User: The target is a PIN domain-containing protein from Dyadobacter, and the binder is an antibody Fv.
Target sequence: MRYLMDTHTLLWFLEDDQKLSKYAETEIADPANQIFVSDITFFEMAIKIALNKLQIARPLAEFIDQTISEDFQILPICHAHIVAYQDVTFHAMHRDPFDRMLIAAALHEGLDIITLDEKFGKCQDVVRIVW
Starting heavy and light chains: VH: QVQLVQSGAEVKKPGASVKVSCKASGYIFTDYNMHWVRQAPGQRPEWMGWIDPDSGETKYSQKFQDRVNLTRDTSASTVFMELINLRFEDTAIYYCIRLSASSPWGQGTLVTVSS VL: EIVLTQSPLSLPVTLGQPASISCRSSQDNSTKLQRLKINWFQQRPGQSPRRLIYKLPYRASGVPDRFSGSGSGTDFTLRISRVEAEDIGVYYCMQRHDDDYTFGQGTRLEIK

Predicted structure:
Amino acid sequence: MRYLMDTHTLLWFLEDDQKLSKYAETEIADPANQIFVSDITFFEMAIKIALNKLQIARPLAEFIDQTISEDFQILPICHAHIVAYQDVTFHAMHRDPFDRMLIAAALHEGLDIITLDEKFGKCQDVVRIVW
Amino acid sequence: QVQLVQSGAEVKKPGASVKVSCKASGYIFTDYNMHWVRQAPGQRPEWMGWIDPDSGETKYSQKFQDRVNLTRDTSASTVFMELINLRFEDTAIYYCIRLSASSPWGQGTLVTVSS
Amino acid sequence: EIVLTQSPLSLPVTLGQPASISCRSSQDNSTKLQRLKINWFQQRPGQSPRRLIYKLPYRASGVPDRFSGSGSGTDFTLRISRVEAEDIGVYYCMQRHDDDYTFGQGTRLEIK
Repeated sequence: MRYLMDTHTLLWFLEDDQKLSKYAETEIADPANQIFVSDITFFEMAIKIALNKLQIARPLAEFIDQTISEDFQILPICHAHIVAYQDVTFHAMHRDPFDRMLIAAALHEGLDIITLDEKFGKCQDVVRIVW
Repeated sequence: QVQLVQSGAEVKKPGASVKVSCKASGYIFTDYNMHWVRQAPGQRPEWMGWIDPDSGETKYSQKFQDRVNLTRDTSASTVFMELINLRFEDTAIYYCIRLSASSPWGQGTLVTVSS
Repeated sequence: EIVLTQSPLSLPVTLGQPASISCRSSQDNSTKLQRLKINWFQQRPGQSPRRLIYKLPYRASGVPDRFSGSGSGTDFTLRISRVEAEDIGVYYCMQRHDDDYTFGQGTRLEIK
């Protein structure tokens, strides 16, 4: 399986929080699965840390290194994702730009999204949602 | 910064109950579960349970399941731990914590059970 | 139910020397996910515990690199490469299993 994590899913996994479902945790930890984390997620985290809305176990740079050491693949933002973003904005979703970029990246890369967020579920005809 | 601020120390008689509050700040309250851990003098910490502040779902350790009740007030970003039928051995410091890797513990609430 | 057994329970050390604390789990933790559930806490005198190692082997924020965690299966170790005076206190291992959390008995670190 090929998965893209949203920001909360990544945070809950790396911080070992029970908010992460047992199914999602098992899929993320299974070495047979390809797990992707977008640079959009790290940018969102940087913003929240600067606003004192997020505290993580290590400095952001080390948190990114931890992500790589888990054998997660970092997905850079490319122009194809940005172009695909335009198609996401035609949905009746009122999502922030970070969520829309994740959906665009998942569409372009053929990834399922691991997320608790019910608002992603309104896109299940377009992107598969796992929890 | 994440802060967990607990209510003050309590002195109770055996058979009474106690309710300790824990006010959270510095993060989105509903994004993480809140745990309660206690530590009697000279003893190891004991996990009591957690609450999901978004749904209100709880899980309790088997030792405390019949005596502990966790609740929350999302508008106040506050979790409450109630322990009933207090015994002398319930004398301990009670902590709230997001058992996440870097989250601080609450400052602790000493509950003393004495006759 | 999981039981964590620490050894030694009391560890006198000389400043500047290494120290090692063992934690044995009654559960065999051979998978990556199981090993990620092993944690270490430090409790200085008069303070609440603080996390040193989470999701073995990661150090928590602000923890000096002289602290490290290792192990697999049933045997896990916290190592301090050079003991300093502020390291006095009690050290606990903790394991999460499903929705349950178990602490070891603690190891009291004392300066000789």
How does this starting design sit on the target?

Model: Everything here about structure or binding is inferred from computed models; none of it is measured. Numbering runs sequentially along each chain. In the model, the Fv covers a patch rich in charge. Light-chain K32 pairs with target E70, light-chain K37 with target D16 and E25, and light-chain R96 with target D16. Heavy-chain R98 pairs with target E15. The charges reverse where heavy-chain D52 meets target K19 and light-chain D99 meets target K22. Among the aromatics, heavy-chain Y32 lies against target W12, while light-chain Y54 and Y58 reach target Q66.

User: Could light-chain K32→R/R96→K cost the binder some of its grip on the target?

Model: K32 hydrogen-bonds and salt-bridges to target E70; R96 salt-bridges to target D16 and rests on Q18. Yes, the predicted grip loosens, and by a wide margin, so the starting design remains the running best. The model gives no dependable placement for either new residue, so new contacts can't be read. Both mutations keep the positive charge, which suggests that charge alone is not enough here, but the pair doesn't show which swap matters.

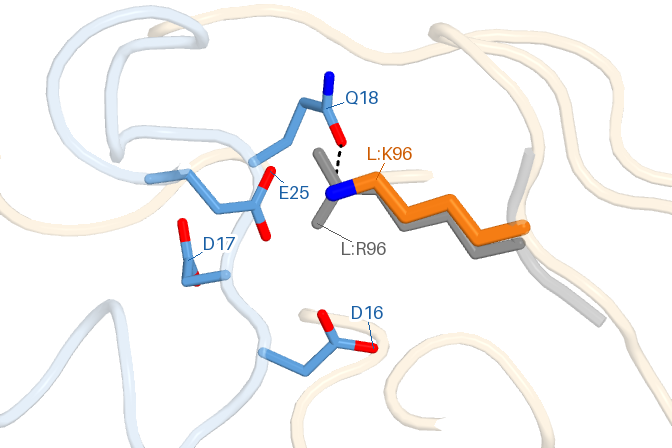
Light-chain R96→K, with the old side chain in gray, the new one in orange and target residues D16, Q18 and E25 in blue. Throughout, dashed lines are the polar contacts of just the one model drawn; a bond that most other predictions lack is treated as absent in the text.

User: How does the light-chain Y54→K mutant stack up against the running best on binding?

Model: Y54 is a framework residue that hydrogen-bonds to target Q66. The mutant is predicted to fall behind, and the running best stays. K54 only brushes target E15, and contacts elsewhere go too: heavy-chain S100 with E15, heavy-chain S102 with A57, and light-chain Y101 with Q18. Lysine lacks tyrosine's aromatic ring, which probably leaves this spot less well filled.

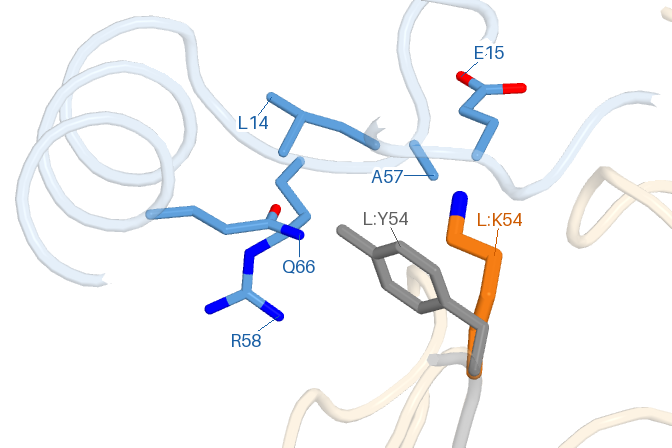
Light-chain Y54→K beside target residues E15, R58 and Q66.

User: Imagine a version that differs from the running best only by light-chain S61→M. How would its affinity for the target compare?

Model: S61 lightly touches target A57 and R58. Predicted affinity is comparable, so the mutation is not carried forward. M61 makes fuller contact with A57, R58 and P59, but light-chain D99 loses its salt bridge with target K22. The added nonpolar contact may simply be offset by that lost charge pair.

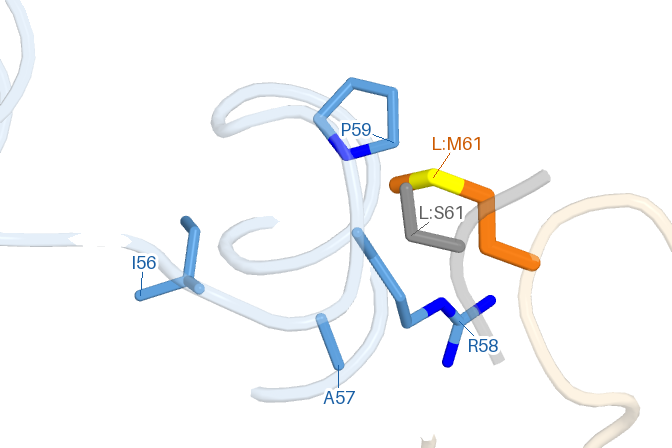
Light-chain S61→M beside target residues A57, R58 and P59.

User: Could light-chain P57→S cost the binder some grip?

Model: P57 has no steady contact with the target. No, the predicted grip tightens, and S57 joins the running best. S57 doesn't touch the target either. Nearby, light-chain K55 gains a salt bridge with target E70, while D99 loses the one with K22. Serine is less rigid than proline, so the loop may settle differently, but the contacts don't really explain the gain.

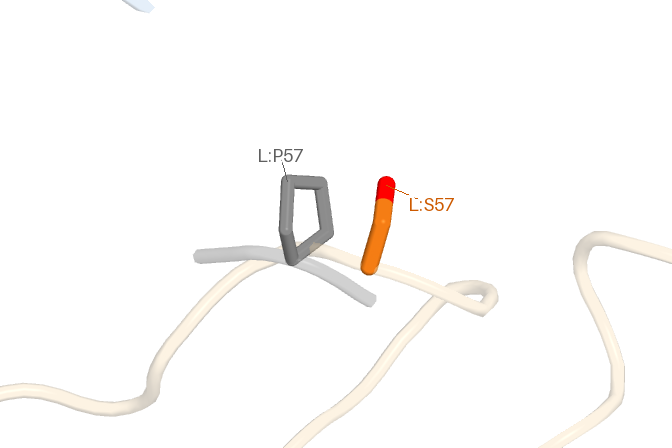
Light-chain P57→S, with no target residue close enough to be drawn.

User: With S57 in place, how does heavy-chain S100→V with light-chain S61→T stack up against the running best?

Model: Heavy-chain S100 hydrogen-bonds to target E15, and the light-chain S61 side chain hydrogen-bonds to the backbone of target A57. The mutant is predicted to bind less well, so neither mutation is kept. V100 still rests against E15 and also meets D17, while T61 keeps its bond to A57 and adds one to the backbone of R58. Valine's side chain can't hydrogen-bond, so the E15 link is lost, but a paired test can't show whether that is the cause.

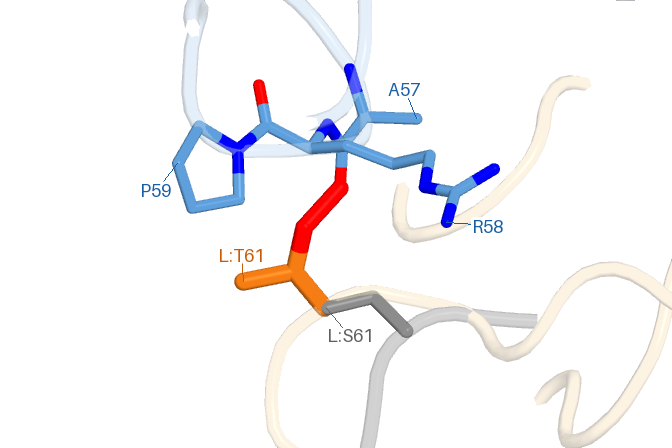
Light-chain S61→T beside target residues A57, R58 and P59.

User: Imagine the running best with only light-chain Y58→D/D99→S added. How would its affinity compare?

Model: Y58 rests on target Q66 and hydrogen-bonds to S69 and E70; D99 hydrogen-bonds to Q18. Predicted affinity is lower, and the running best stands. D58 and S99 keep only glancing contact, with Q66 and Q18 respectively. A small, negative side chain near acidic E70 is a likely handicap, though the two mutations aren't separated.

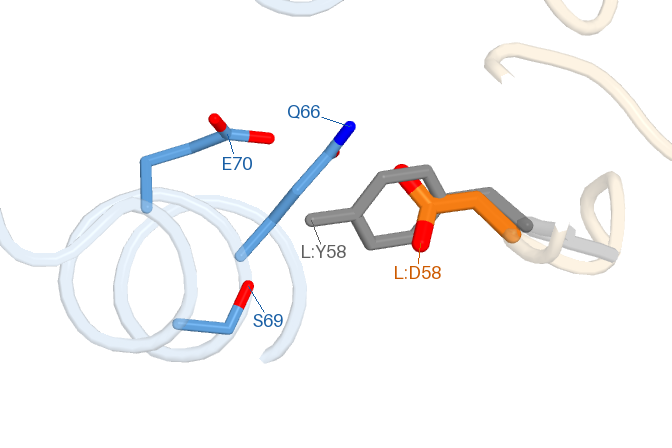
Light-chain Y58→D beside target residues Q66, S69 and E70.

User: Could heavy-chain S102→V with light-chain S61→Y cost the binder grip?

Model: Heavy-chain S102 hydrogen-bonds to target E15 and touches A57; light-chain S61 bonds to the A57 backbone. No, the predicted grip stays about as before, and the running best is unchanged. V102 now lies against Q55, I56 and A57, and Y61 against A57, R58 and P59. Polar links disappear, including light-chain K55 with E70 and Y54 with Q66. More surface contact seems to trade evenly against fewer polar bonds.

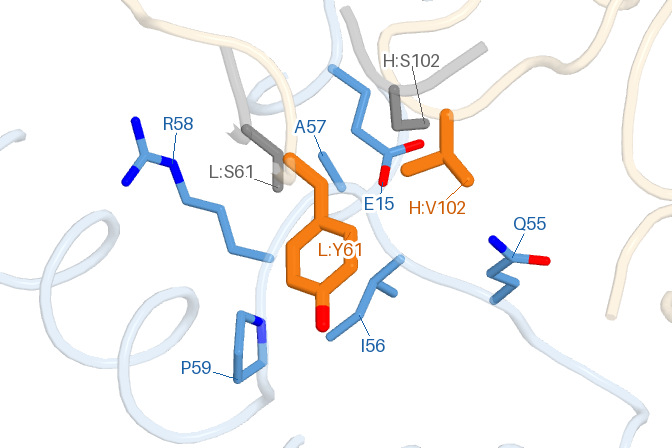
Heavy-chain S102→V and light-chain S61→Y beside target residues E15, Q55, I56, A57, R58 and P59.

User: How does heavy-chain I28→W/D31→N compare with the running best?

Model: I28 grazes target K53. D31 hydrogen-bonds to H8 and rests on it, and its backbone bonds to W12. The mutant is predicted to be the weaker binder, so it is set aside. W28 gains a hydrogen bond to the K53 backbone and broad contact with that residue. N31 keeps its hydrogen bonds but loses the packing on H8, along with aspartate's negative charge. The tryptophan's extra contact evidently doesn't compensate in the model, though which mutation does the harm is open.

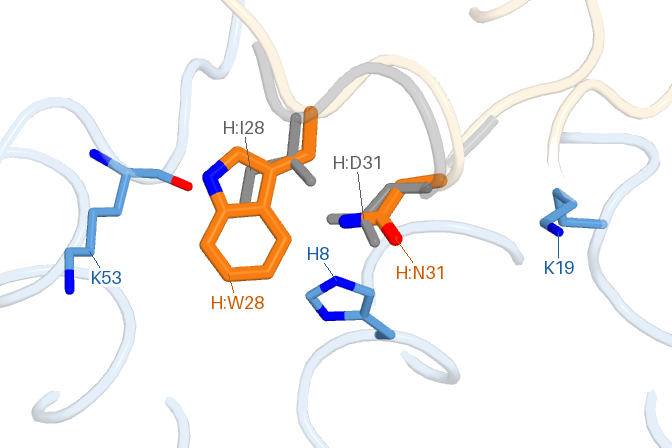
Heavy-chain I28→W and D31→N beside target residues H8, K19 and K53.

User: Imagine adding only heavy-chain Y32→I and light-chain Y54→K to the running best. How would the affinity compare?

Model: Heavy-chain Y32 lies against target W12 and D17; light-chain Y54 hydrogen-bonds to R58 and Q66. Predicted affinity is lower, and both tyrosines stay. I32 shifts to L11 and D17. K54 does form a salt bridge with E15, but it also sits near target R58, another positive charge. Losing two aromatic rings and gaining that repulsion may both count, and this pair can't apportion the blame.

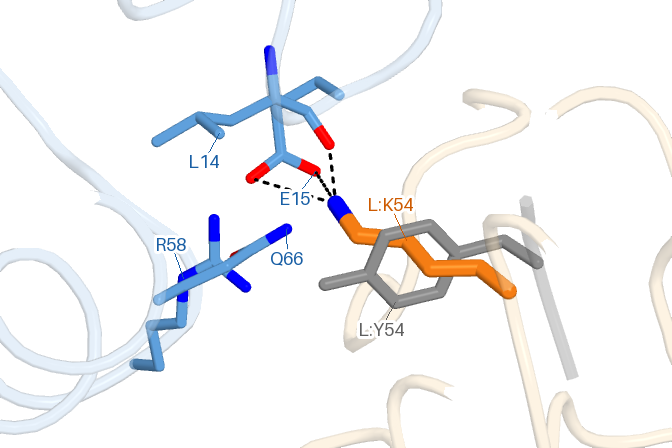
Light-chain Y54→K beside target residues L14, E15, R58 and Q66.

User: Could heavy-chain N33→T/L99→N cost the binder some grip?

Model: N33 hydrogen-bonds to target Q18, and L99 barely reaches D16. No, the predicted grip tightens, so T33 and N99 join S57 in the running best. T33 bonds to D17 through both backbone and side chain and rests on D17 and Q18. N99 only skims E15. A compact, polar threonine seems to suit acidic D17, but the pair alone doesn't assign the credit.

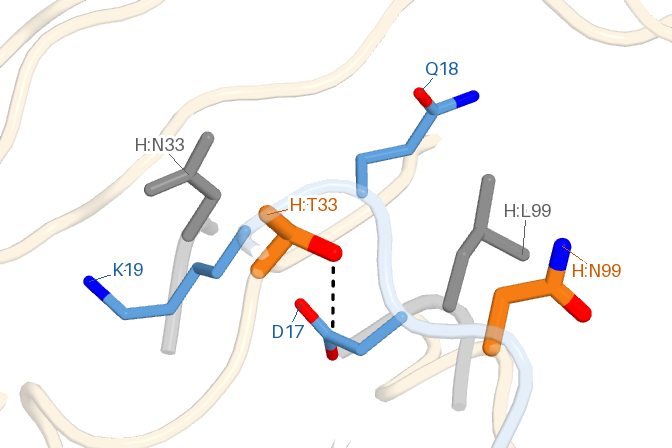
Heavy-chain N33→T and L99→N beside target residues D17, Q18 and K19.

User: How does heavy-chain T33→N, with N99 left in place, stack up against the running best?

Model: T33 holds D17 as just described. The mutant is predicted to fall behind, so T33 stays. N33 merely grazes Q18 and K19, and the D17 bonds are gone. This isolates position 33: alongside N99, threonine is favored over asparagine, probably because it engages D17 better.

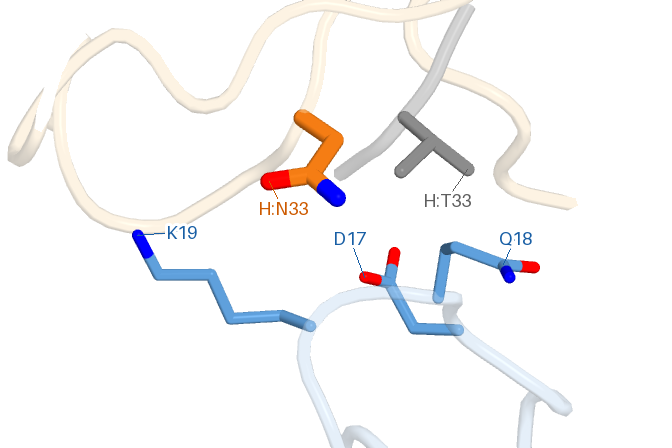
Heavy-chain T33→N beside target residues D17, Q18 and K19.

User: Imagine the running best with only heavy-chain T58→A/S100→L added. How would its affinity compare?

Model: T58 has no steady target contact; S100 hydrogen-bonds to target E15. Predicted affinity is higher, and both mutations enter the running best. Neither A58 nor L100 steadily touches the target. Instead, heavy-chain Y32 gains a hydrogen bond to E15, N99 gains one to D17, and the R98 side chain bonds to the Q55 backbone. The benefit looks indirect, and the contacts don't show which mutation brings it.

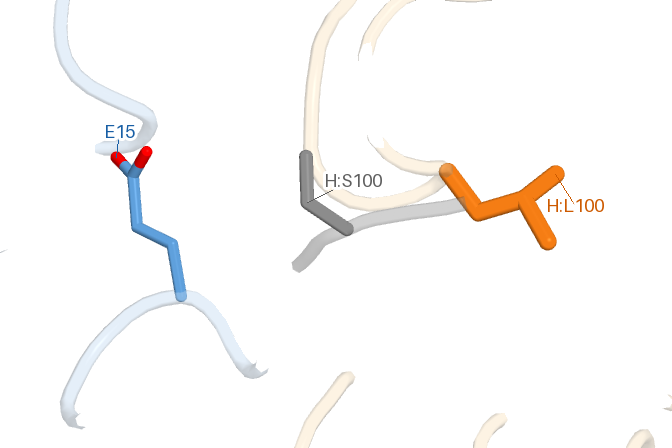
Heavy-chain S100→L beside target residue E15.

User: Could heavy-chain T30→E/D52→E cost the binder grip?

Model: The T30 backbone hydrogen-bonds to target K19, and D52 forms a salt bridge with the same lysine. Yes, the predicted grip loosens, and the running best holds. Yet E30 and E52 keep those K19 contacts, and heavy-chain R98 even gains a salt bridge with E15. T33 loses its packing on D17. Glutamate's extra length may fit less well, but the contacts leave the result largely unexplained.

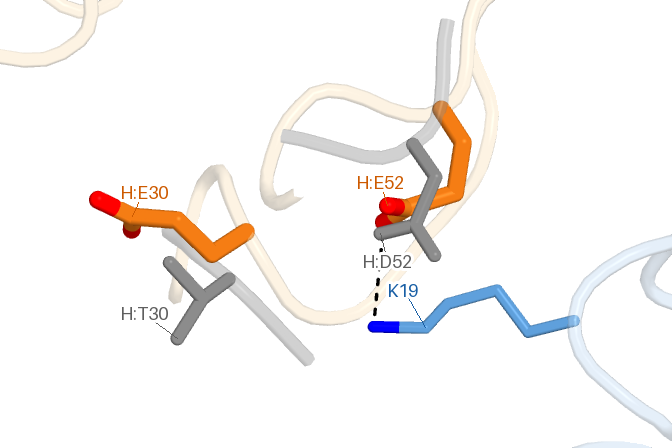
Heavy-chain T30→E and D52→E beside target residue K19.

User: How does heavy-chain N99→K compare with the running best?

Model: N99 hydrogen-bonds to target D17 and rests against it. The mutant is predicted to be far behind, so N99 stays. K99 only skims E15 and D16, with no salt bridge, and heavy-chain Y32 loses its bond to E15. Positive charge near acids looks attractive on paper, but the longer lysine probably doesn't fit where asparagine does.

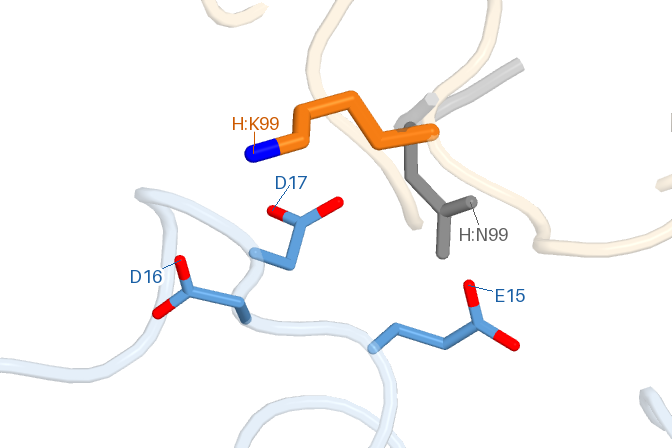
Heavy-chain N99→K beside target residues E15, D16 and D17.

User: Which design is best overall, then?

Model: The one carrying light-chain P57→S and heavy-chain N33→T/L99→N/T58→A/S100→L, predicted to bind far better than the start.
Final heavy and light chains: VH: QVQLVQSGAEVKKPGASVKVSCKASGYIFTDYTMHWVRQAPGQRPEWMGWIDPDSGEAKYSQKFQDRVNLTRDTSASTVFMELINLRFEDTAIYYCIRNLASSPWGQGTLVTVSS VL: EIVLTQSPLSLPVTLGQPASISCRSSQDNSTKLQRLKINWFQQRPGQSPRRLIYKLSYRASGVPDRFSGSGSGTDFTLRISRVEAEDIGVYYCMQRHDDDYTFGQGTRLEIK

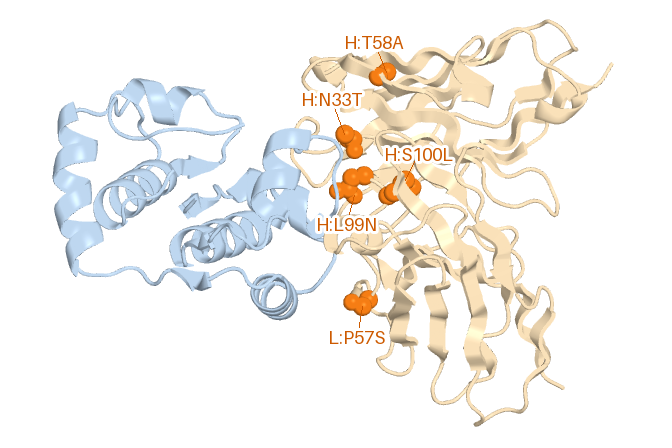
The whole final complex, with the target in pale blue, the binder in pale orange and the changed side chains as orange spheres.

User: What does this target want from a binder?

Model: The predictions favor matching its charges with side chains that also fit. On the light chain, K32 serves E70, K37 serves D16 and E25, and R96 serves D16; exchanging lysine and arginine at 32 and 96 together is strongly disfavored. On the heavy chain, D52 answers K19 and D31 answers H8, and the paired changes that include them do worse.

Next to D17, the heavy chain wants small, polar residues: threonine at 33, clearly preferred to asparagine, and asparagine at 99, strongly preferred to lysine. Tyrosine suits light-chain 54, where lysine loses out alone and in a pair. Keeping tyrosine at heavy-chain 32 and light-chain 58 also looks sensible, though those were changed only in pairs.

Light-chain 61 tolerates methionine, and tyrosine in a pair, without evident gain. Heavy-chain 100 is ambiguous: valine appears in a weaker pair, leucine in a stronger one. The things to avoid are acid near E70, lysine placed on charge alone, and bulk added just to gain contact. Light-chain S57 is a reminder that a residue touching nothing can still matter.